Researcher: This site on an MPN domain-containing protein mixes hydrophobic side chains with charged and polar ones. How does a minibinder cover the former while accommodating the latter?

The target is: MPRSLTVIDAHSRLASSDEHDNRIIQQAISLLEHRLFAQGPLLQSPQDAQDYLRLTLMPEPNEVFVACFLSSRHQVIACETLFRGTIDSATIHPRVVIQRGLERNCSALIIAHNHPSGDTEPSSADKVLTQRLKSALEYVDIRLLDHFIIGRGRPFSFAEAGLL

The 64-residue starting binder is: MTLEEIYLKILAELDEDAEKELAEVDKKYGGLDAMLERWKVAAKYDKKKYEVEMEYLYLAKLQQ

Here is the predicted structure of the unmutated complex.
């Protein structure tokens, strides 16, 4: 009887729909990577950095902390996931961020993490962590440009909020 | 003017204002300081443009 064919057809369309959506997301990531890593003054557009971080961090079921290292010419050197799991000053160690920044020879840094709840407002822990990282990075002449919190809707930006 | 034409005009005015502020930053700052200050200006105008886009999408939906 065609009951098994009907189930297979529905399952195939559902899988195809998810696969199609994932391909659109991957195409968007690729376009933004070209903009972010192209030689030149790419990071005069924080929106592109936000869009990239939003697309890569929104699907994460757990908190993820990412750092984008920038050259003195405002070019993105690399974006790296530095930590997965609860984000706070006990799990994010400034010495690790500094070590990676020095290894990349970066002059500036953008950090981001997601709130799986969807809430984009910074917690007290987020604010303490951000200030600690900013202060620690300044000792080694690395400037913290922004901290994005990724959730539902427009990310929260510490720079927009005047918290940097 | 259509709703879309108004929207595009507002975006163009915001871009013009952003360019003026970026030029003032470049006059006042150099090096990493200019990088930081340019980022703050860009973040401000990105937020303004997002708010205008959200209002446009809301009003456009009402016209359906």
């Amino acid at each position: 009887m065609p009951r098994s064919l009907t189930v297979i057809d529905a399952h195939s369309r559902l899988a195809s729909s998810d696969e199609h959506d994932n391909r659109i997301i991957q195409q968007a990531i690729s376009l933004l990577e070209h903009r972010l890593f192209a030689q030149g003054p790419l990071l005069q557009s924080p929106q592109d950095a936000q869009d990239y971080l939003r697309l890569t961090l929104m699907p994460e079921p757990n908190e993820v902390f990412v750092a984008c290292f920038l050259s003195s010419r405002h070019q993105v050197i690399a974006c790296e996931t530095l930590f997965r799991g609860t984000i706070d000053s006990a799990t994010i160690h400034p010495r690790v961020v500094i070590q990676r920044g020095l290894e990349r020879n970066c002059s500036a840094l953008i950090i981001a993490h997601n709130h799986p709840s969807g809430d984009t407002e910074p917690s007290s822990a987020d604010k303490v962590l951000t200030q600690r990282l900013k202060s620690a990075l300044e000792y080694v002449d690395i400037r913290l440009l922004d901290h994005f919190i990724i959730g539902r809707g427009r990310p929260f930006s510490f720079a927009e909020a005047g918290l940097l | 003017m259509t709703l879309e034409e108004i929207y595009l005009k507002i975006l163009a005015e915001l871009d013009e204002d952003a360019e003026k502020e970026l030029a003032e930053v470049d006059k006042k700052y150099g090096g990493l300081d200019a990088m930081l200050e340019r980022w703050k200006v860009a973040a401000k105008y990105d937020k303004k443009k997002y708010e205008v886009e959200m209002e446009y999408l809301y009003l456009a939906k009402l016209q359906q």

Modeller: The structures and the effects of edits are all computed predictions, not measurements. The binder's second helix lies against the target, with Met35, Leu36 and Trp39 gathered around target Leu145. Each design is compared with the template, the best binder so far.

Researcher: What does changing binder leucine 36 to valine do?

Modeller: It is predicted to improve binding greatly, and this becomes the template. Leucine rests on target Leu145, while valine meets both Leu145 and Arg143. The shorter side chain may let the helix settle more comfortably.

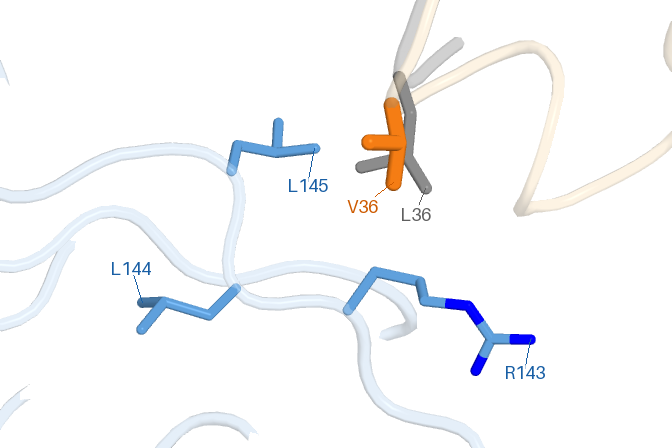
Leucine 36 to valine, with the old side chain gray, the new one orange, and target Arg143 and Leu145 blue. The close-ups each come from a single predicted structure, whose polar contacts are dashed; a bond that most other predictions lack is treated as absent in the text.

Researcher: And methionine 35 to serine, next door?

Modeller: Predicted binding is weaker, so methionine stays. It reaches target Leu70, His74, Ala108 and Leu145, whereas serine reaches only His74. Serine's hydrogen bond there apparently cannot replace the lost nonpolar contact.

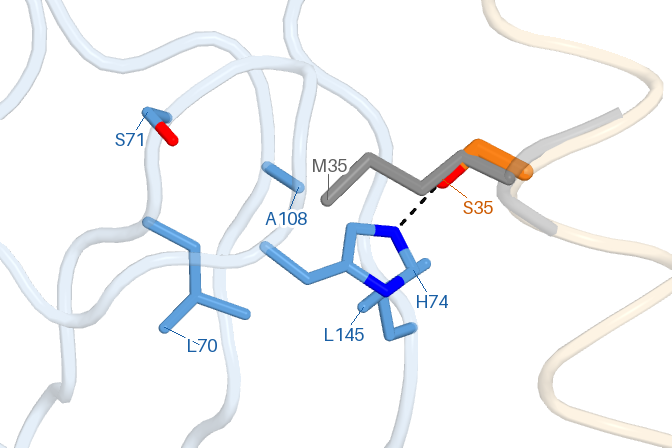
Methionine 35 to serine, with target Leu70, His74, Ala108 and Leu145.

Researcher: What about alanine 43 to serine, aspartate 46 to asparagine and tyrosine 50 to histidine?

Modeller: Together they are expected to enhance affinity, and all three enter the template. Binder Ser43 brushes target Asp146 and Ala159 as well as Glu160, which alanine already grazes. Binder Asn46 lies against target Pro46, replacing aspartate's hydrogen bond to the target Gln47 backbone. Histidine, like tyrosine, rests on target Arg154. No single edit can take the credit.

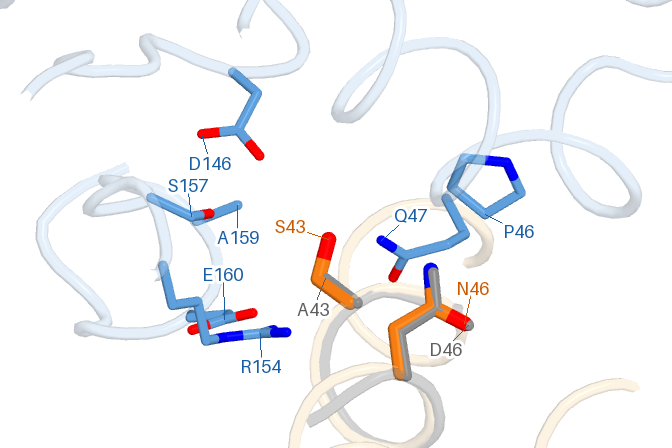
Aspartate 46 to asparagine and alanine 43 to serine, with target Pro46, Gln47 and Glu160.

Researcher: Leucine 22 to phenylalanine, alanine 42 to valine and serine 43 to threonine?

Modeller: That design is predicted to impair binding severely. Position 22, in the binder's first helix, has no lasting target contact either way. Valine presses on target Pro46, which alanine only skims, and threonine's contacts stay light. Binder Met35 loses target Leu70, so the added bulk may shift the helix.

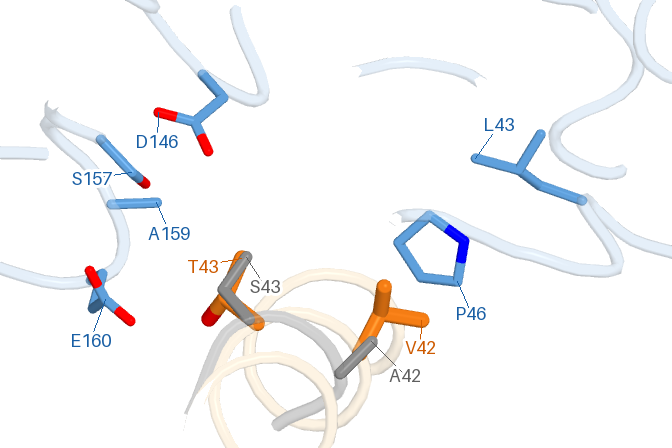
Serine 43 to threonine and alanine 42 to valine, with target Leu43, Pro46 and Glu160.

Researcher: How about leucine 22 to isoleucine, glutamate 37 to glutamine and lysine 44 to glycine?

Modeller: Predicted binding is much weaker, and the binder cannot be placed reliably. None of the original residues steadily touches the target, so contacts don't explain this. Glycine might destabilize the second helix.

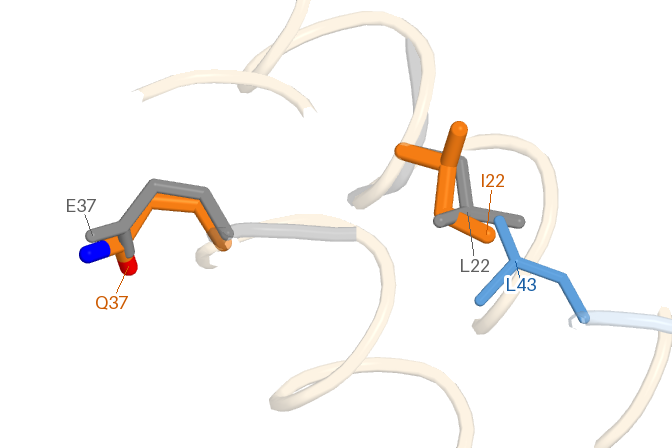
Leucine 22 to isoleucine and glutamate 37 to glutamine, overlaid on the template's pose, with target Leu43.

Researcher: What happens with valine 36 to alanine?

Modeller: Expected affinity is about the same, and valine stays. Alanine only grazes target Arg143 and Leu145, while binder Leu32 picks up target Asp141. Valine's advantage over leucine may therefore owe more to shedding bulk than to adding contact.

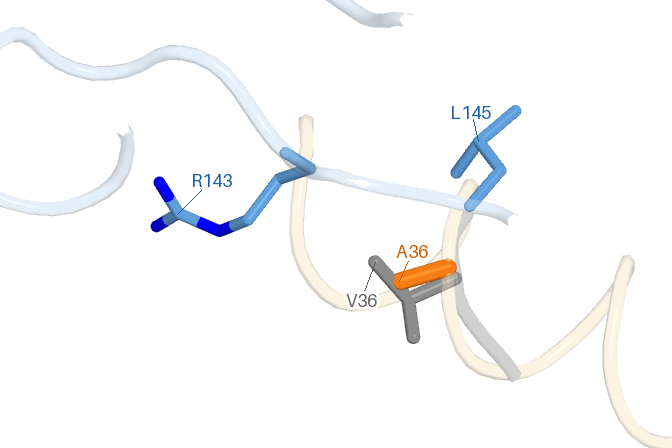
Valine 36 to alanine, with target Arg143 and Leu145.

Researcher: Aspartate 33 to asparagine, methionine 35 to arginine and arginine 38 to proline?

Modeller: These are expected to reduce affinity sharply, leaving no dependable pose. Asparagine lacks the charge for aspartate's salt bridge to target Arg143, and arginine brings charge to methionine's largely nonpolar site. Proline replaces a residue that just brushes target Leu43, but it tends to break helices. Any of these could contribute.

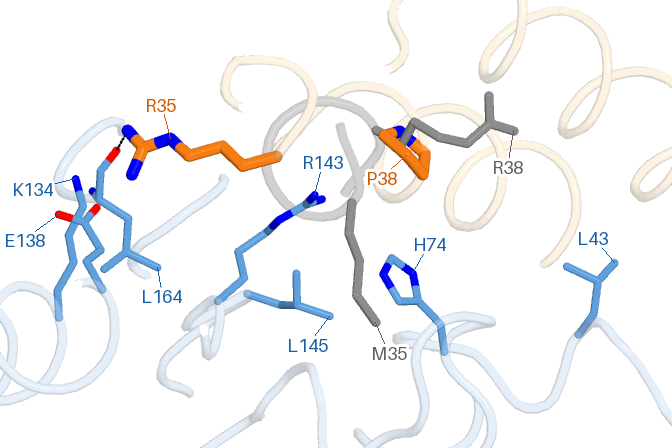
Methionine 35 to arginine and arginine 38 to proline, with target Leu43, His74 and Leu145.

Researcher: And arginine 38 to tryptophan alone?

Modeller: It is predicted to weaken binding greatly. Arginine's light touch on target Leu43 gives way to a ring against target His74. Binder Leu32 gains target Asp141 and binder His50 hydrogen-bonds to target Arg154, but binder Val36 loses target Leu145. The ring may pry the helix from its hydrophobic seat.

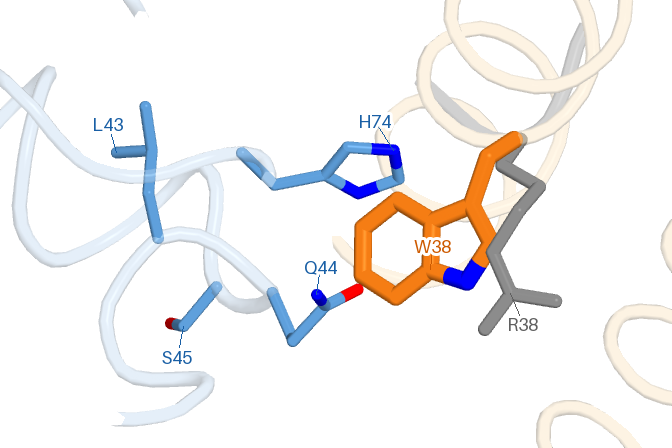
Arginine 38 to tryptophan, with target Leu43 and His74.

Researcher: What of leucine 32 to tyrosine and aspartate 33 to isoleucine, with arginine 38 to tryptophan?

Modeller: Predicted binding is far weaker, with the binder's placement uncertain. In the template, Leu32 leans on target Arg143 and Asp33 pairs with its charge. Disturbing them may matter, though the tryptophan alone already carries a large penalty.

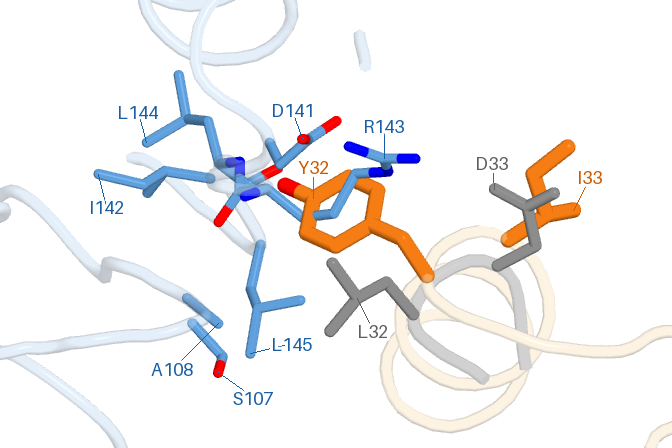
Leucine 32 to tyrosine and aspartate 33 to isoleucine, overlaid on the template's pose, with target Ser107, Asp141 and Arg143.

Researcher: Valine 36 to alanine, tryptophan 39 to tyrosine and alanine 42 to serine?

Modeller: This combination is expected to hurt badly. Tyrosine keeps tryptophan's hydrogen bond to target Asp146 and gains target Ala159, but loses target Leu42, Pro46, Ile110 and Phe148. Binder positions 35, 36 and 42 also lose target Leu70, Leu145 and Pro46, respectively. Since binder Ala36 alone is tolerated, the smaller ring is a plausible cause, though the serine may share the blame.

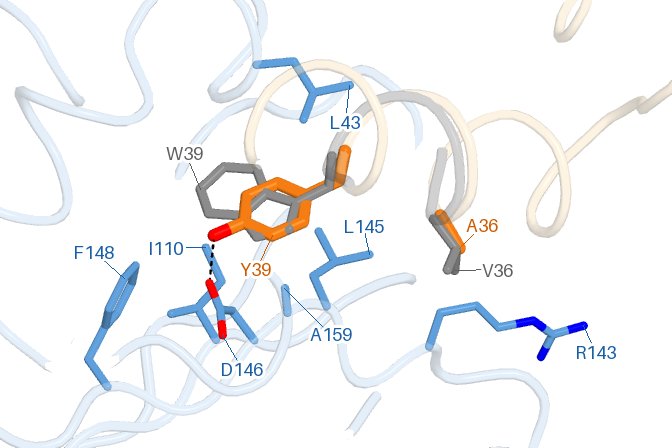
Tryptophan 39 to tyrosine and valine 36 to alanine, with target Ile110, Leu145, Asp146 and Phe148.

Researcher: How do aspartate 33 to leucine, asparagine 46 to tyrosine and lysine 47 to glutamine fare?

Modeller: They are predicted to impair binding heavily, and no trustworthy pose emerges. The original residues meet target Arg143, Pro46 and Glu160, respectively. Losing the salt bridge or crowding that proline could be responsible.

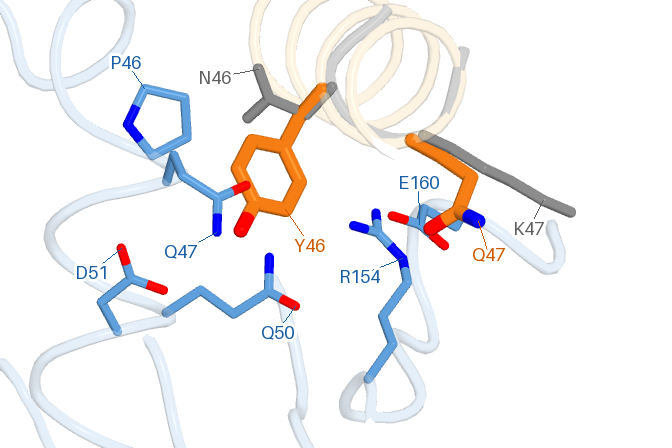
Asparagine 46 to tyrosine and lysine 47 to glutamine, overlaid on the template's pose, with target Pro46, Gln47 and Glu160.

Researcher: Serine 43 to arginine?

Modeller: That edit is expected to reduce affinity greatly, leaving the bound arrangement unresolved. Serine sits lightly against target Asp146, Ala159 and Glu160. Those acids might seem to invite arginine, but there is probably too little room.

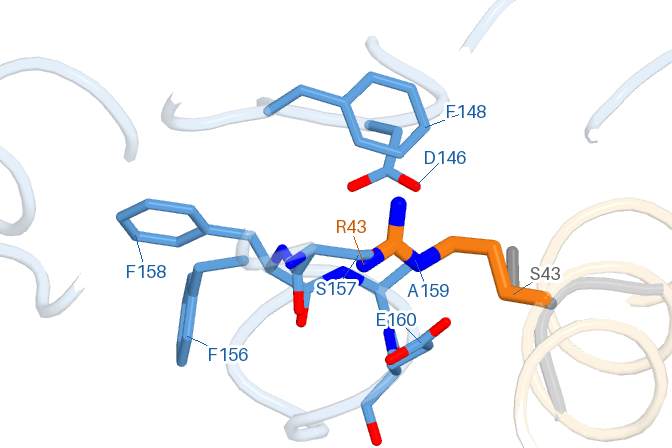
Serine 43 to arginine, overlaid on the template's pose, with target Asp146, Ala159 and Glu160.

Researcher: And alanine 42 to isoleucine?

Modeller: Predicted binding is much weaker. Alanine skims target Leu43 and Pro46, while isoleucine bears on Pro46. Binder Trp39 loses target Leu43, and binder Met35 trades target Leu70 for Ser72. As in the design with valine here, a larger side chain seems to displace the helix.

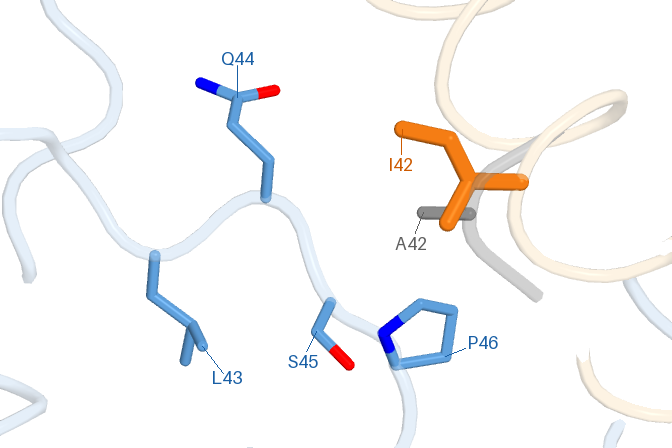
Alanine 42 to isoleucine, with target Leu43 and Pro46.

Researcher: What if serine 43 to arginine comes with asparagine 46 to aspartate?

Modeller: The pair is predicted to weaken binding severely. Without a reliable pose, the fate of asparagine's contact with target Pro46 is unknown. The arginine could account for the loss, and aspartate does not rescue it.

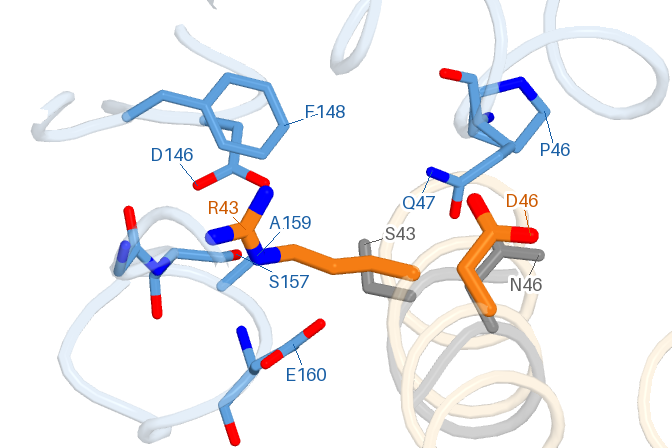
Asparagine 46 to aspartate and serine 43 to arginine, overlaid on the template's pose, with target Pro46, Gln47 and Asp146.

Researcher: Methionine 35 to glutamine, lysine 40 to methionine and lysine 47 to glutamate?

Modeller: They are expected to hurt greatly, and the new contacts are uncertain. Glutamine makes methionine's position polar, and glutamate may repel target Glu160, where binder Lys47 rests. Binder Lys40 only grazes target Leu164. The effects cannot be separated.

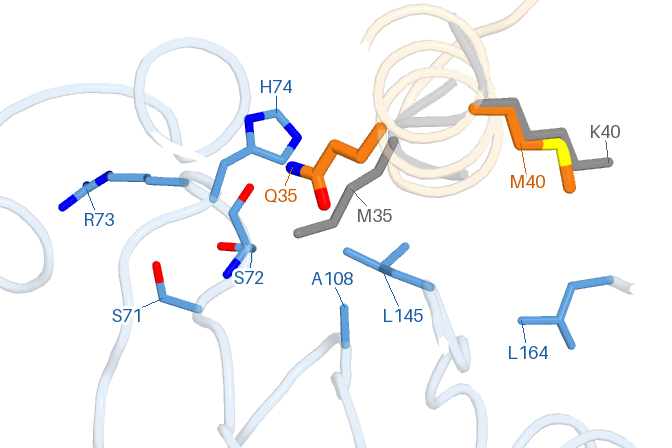
Methionine 35 to glutamine and lysine 40 to methionine, overlaid on the template's pose, with target His74, Leu145 and Leu164.

Researcher: What about lysine 47 to tyrosine with histidine 50 to tryptophan?

Modeller: Predicted binding is essentially unchanged, so the template stands. Tyrosine keeps lysine's contact with target Glu160 and adds target Arg154, against which tryptophan replaces histidine. Binder Trp39 loses target Leu43, perhaps offsetting any gain.

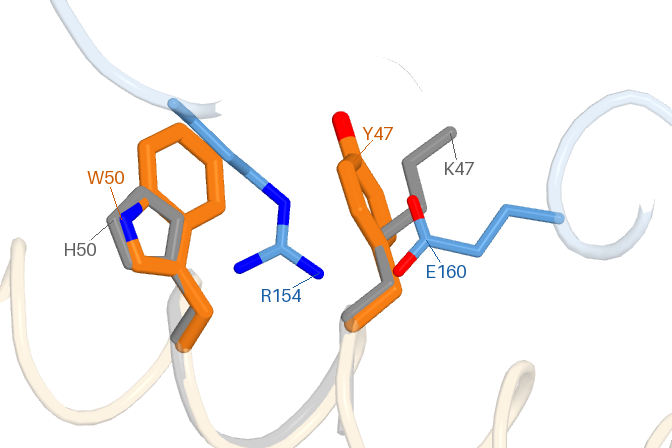
Lysine 47 to tyrosine and histidine 50 to tryptophan, with target Arg154 and Glu160.

Researcher: And lysine 47 to leucine with histidine 50 to tryptophan?

Modeller: This design is predicted to strengthen binding and becomes the template. The partners remain target Glu160 and Arg154, so contacts alone don't explain it. Leucine may fit beside tryptophan better than tyrosine does, covering the glutamate's nonpolar stem, but neither edit appears alone.

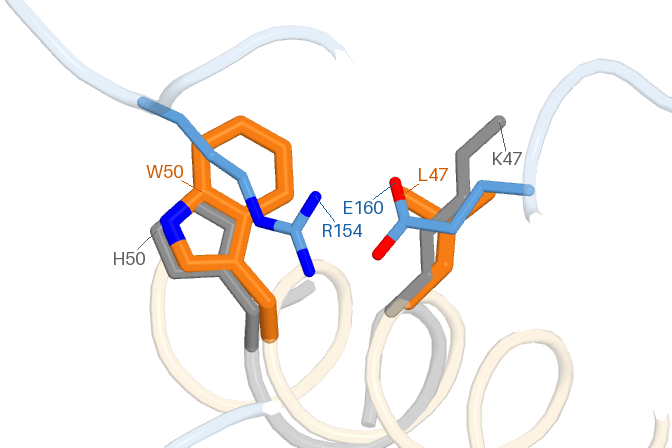
Lysine 47 to leucine and histidine 50 to tryptophan, with target Arg154 and Glu160.

Researcher: Which design is best overall?

Modeller: That one, carrying Val36, Ser43, Asn46, Leu47 and Trp50. Its predicted binding is far stronger than the starting binder's, and its interface is modelled with confidence.

Its sequence is: MTLEEIYLKILAELDEDAEKELAEVDKKYGGLDAMVERWKVASKYNLKKWEVEMEYLYLAKLQQ

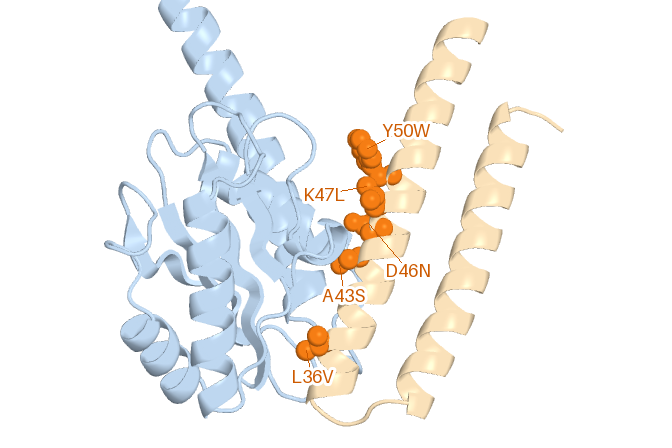
The final complex, with the target pale blue, the binder pale orange and side chains that differ from the start as orange spheres.

Researcher: So what does this target want from a binder?

Modeller: The predictions favor a helix anchored by large hydrophobic side chains. Binder Met35 covers target Leu70, His74, Ala108 and Leu145, while binder Trp39 reaches target Ile110 and Phe148 and hydrogen-bonds to target Asp146. Nearby binder positions do best small: valine or alanine at 36, alanine at 42 and serine at 43.

At one end, binder Leu32 and the acidic Asp33 engage target Arg143. At the other, binder Asn46 hydrogen-bonds to target Gln47 in the final model, and binder Leu47 and Trp50 lay nonpolar surface against target Glu160 and Arg154. These end preferences rest on combined edits and are less certain.

The predictions argue against bulk at binder positions 42 and 43, leucine at 36, tryptophan at 38 and polar replacements at 35. More tentatively, they disfavor a smaller ring at 39, and proline or glycine within the binding helix.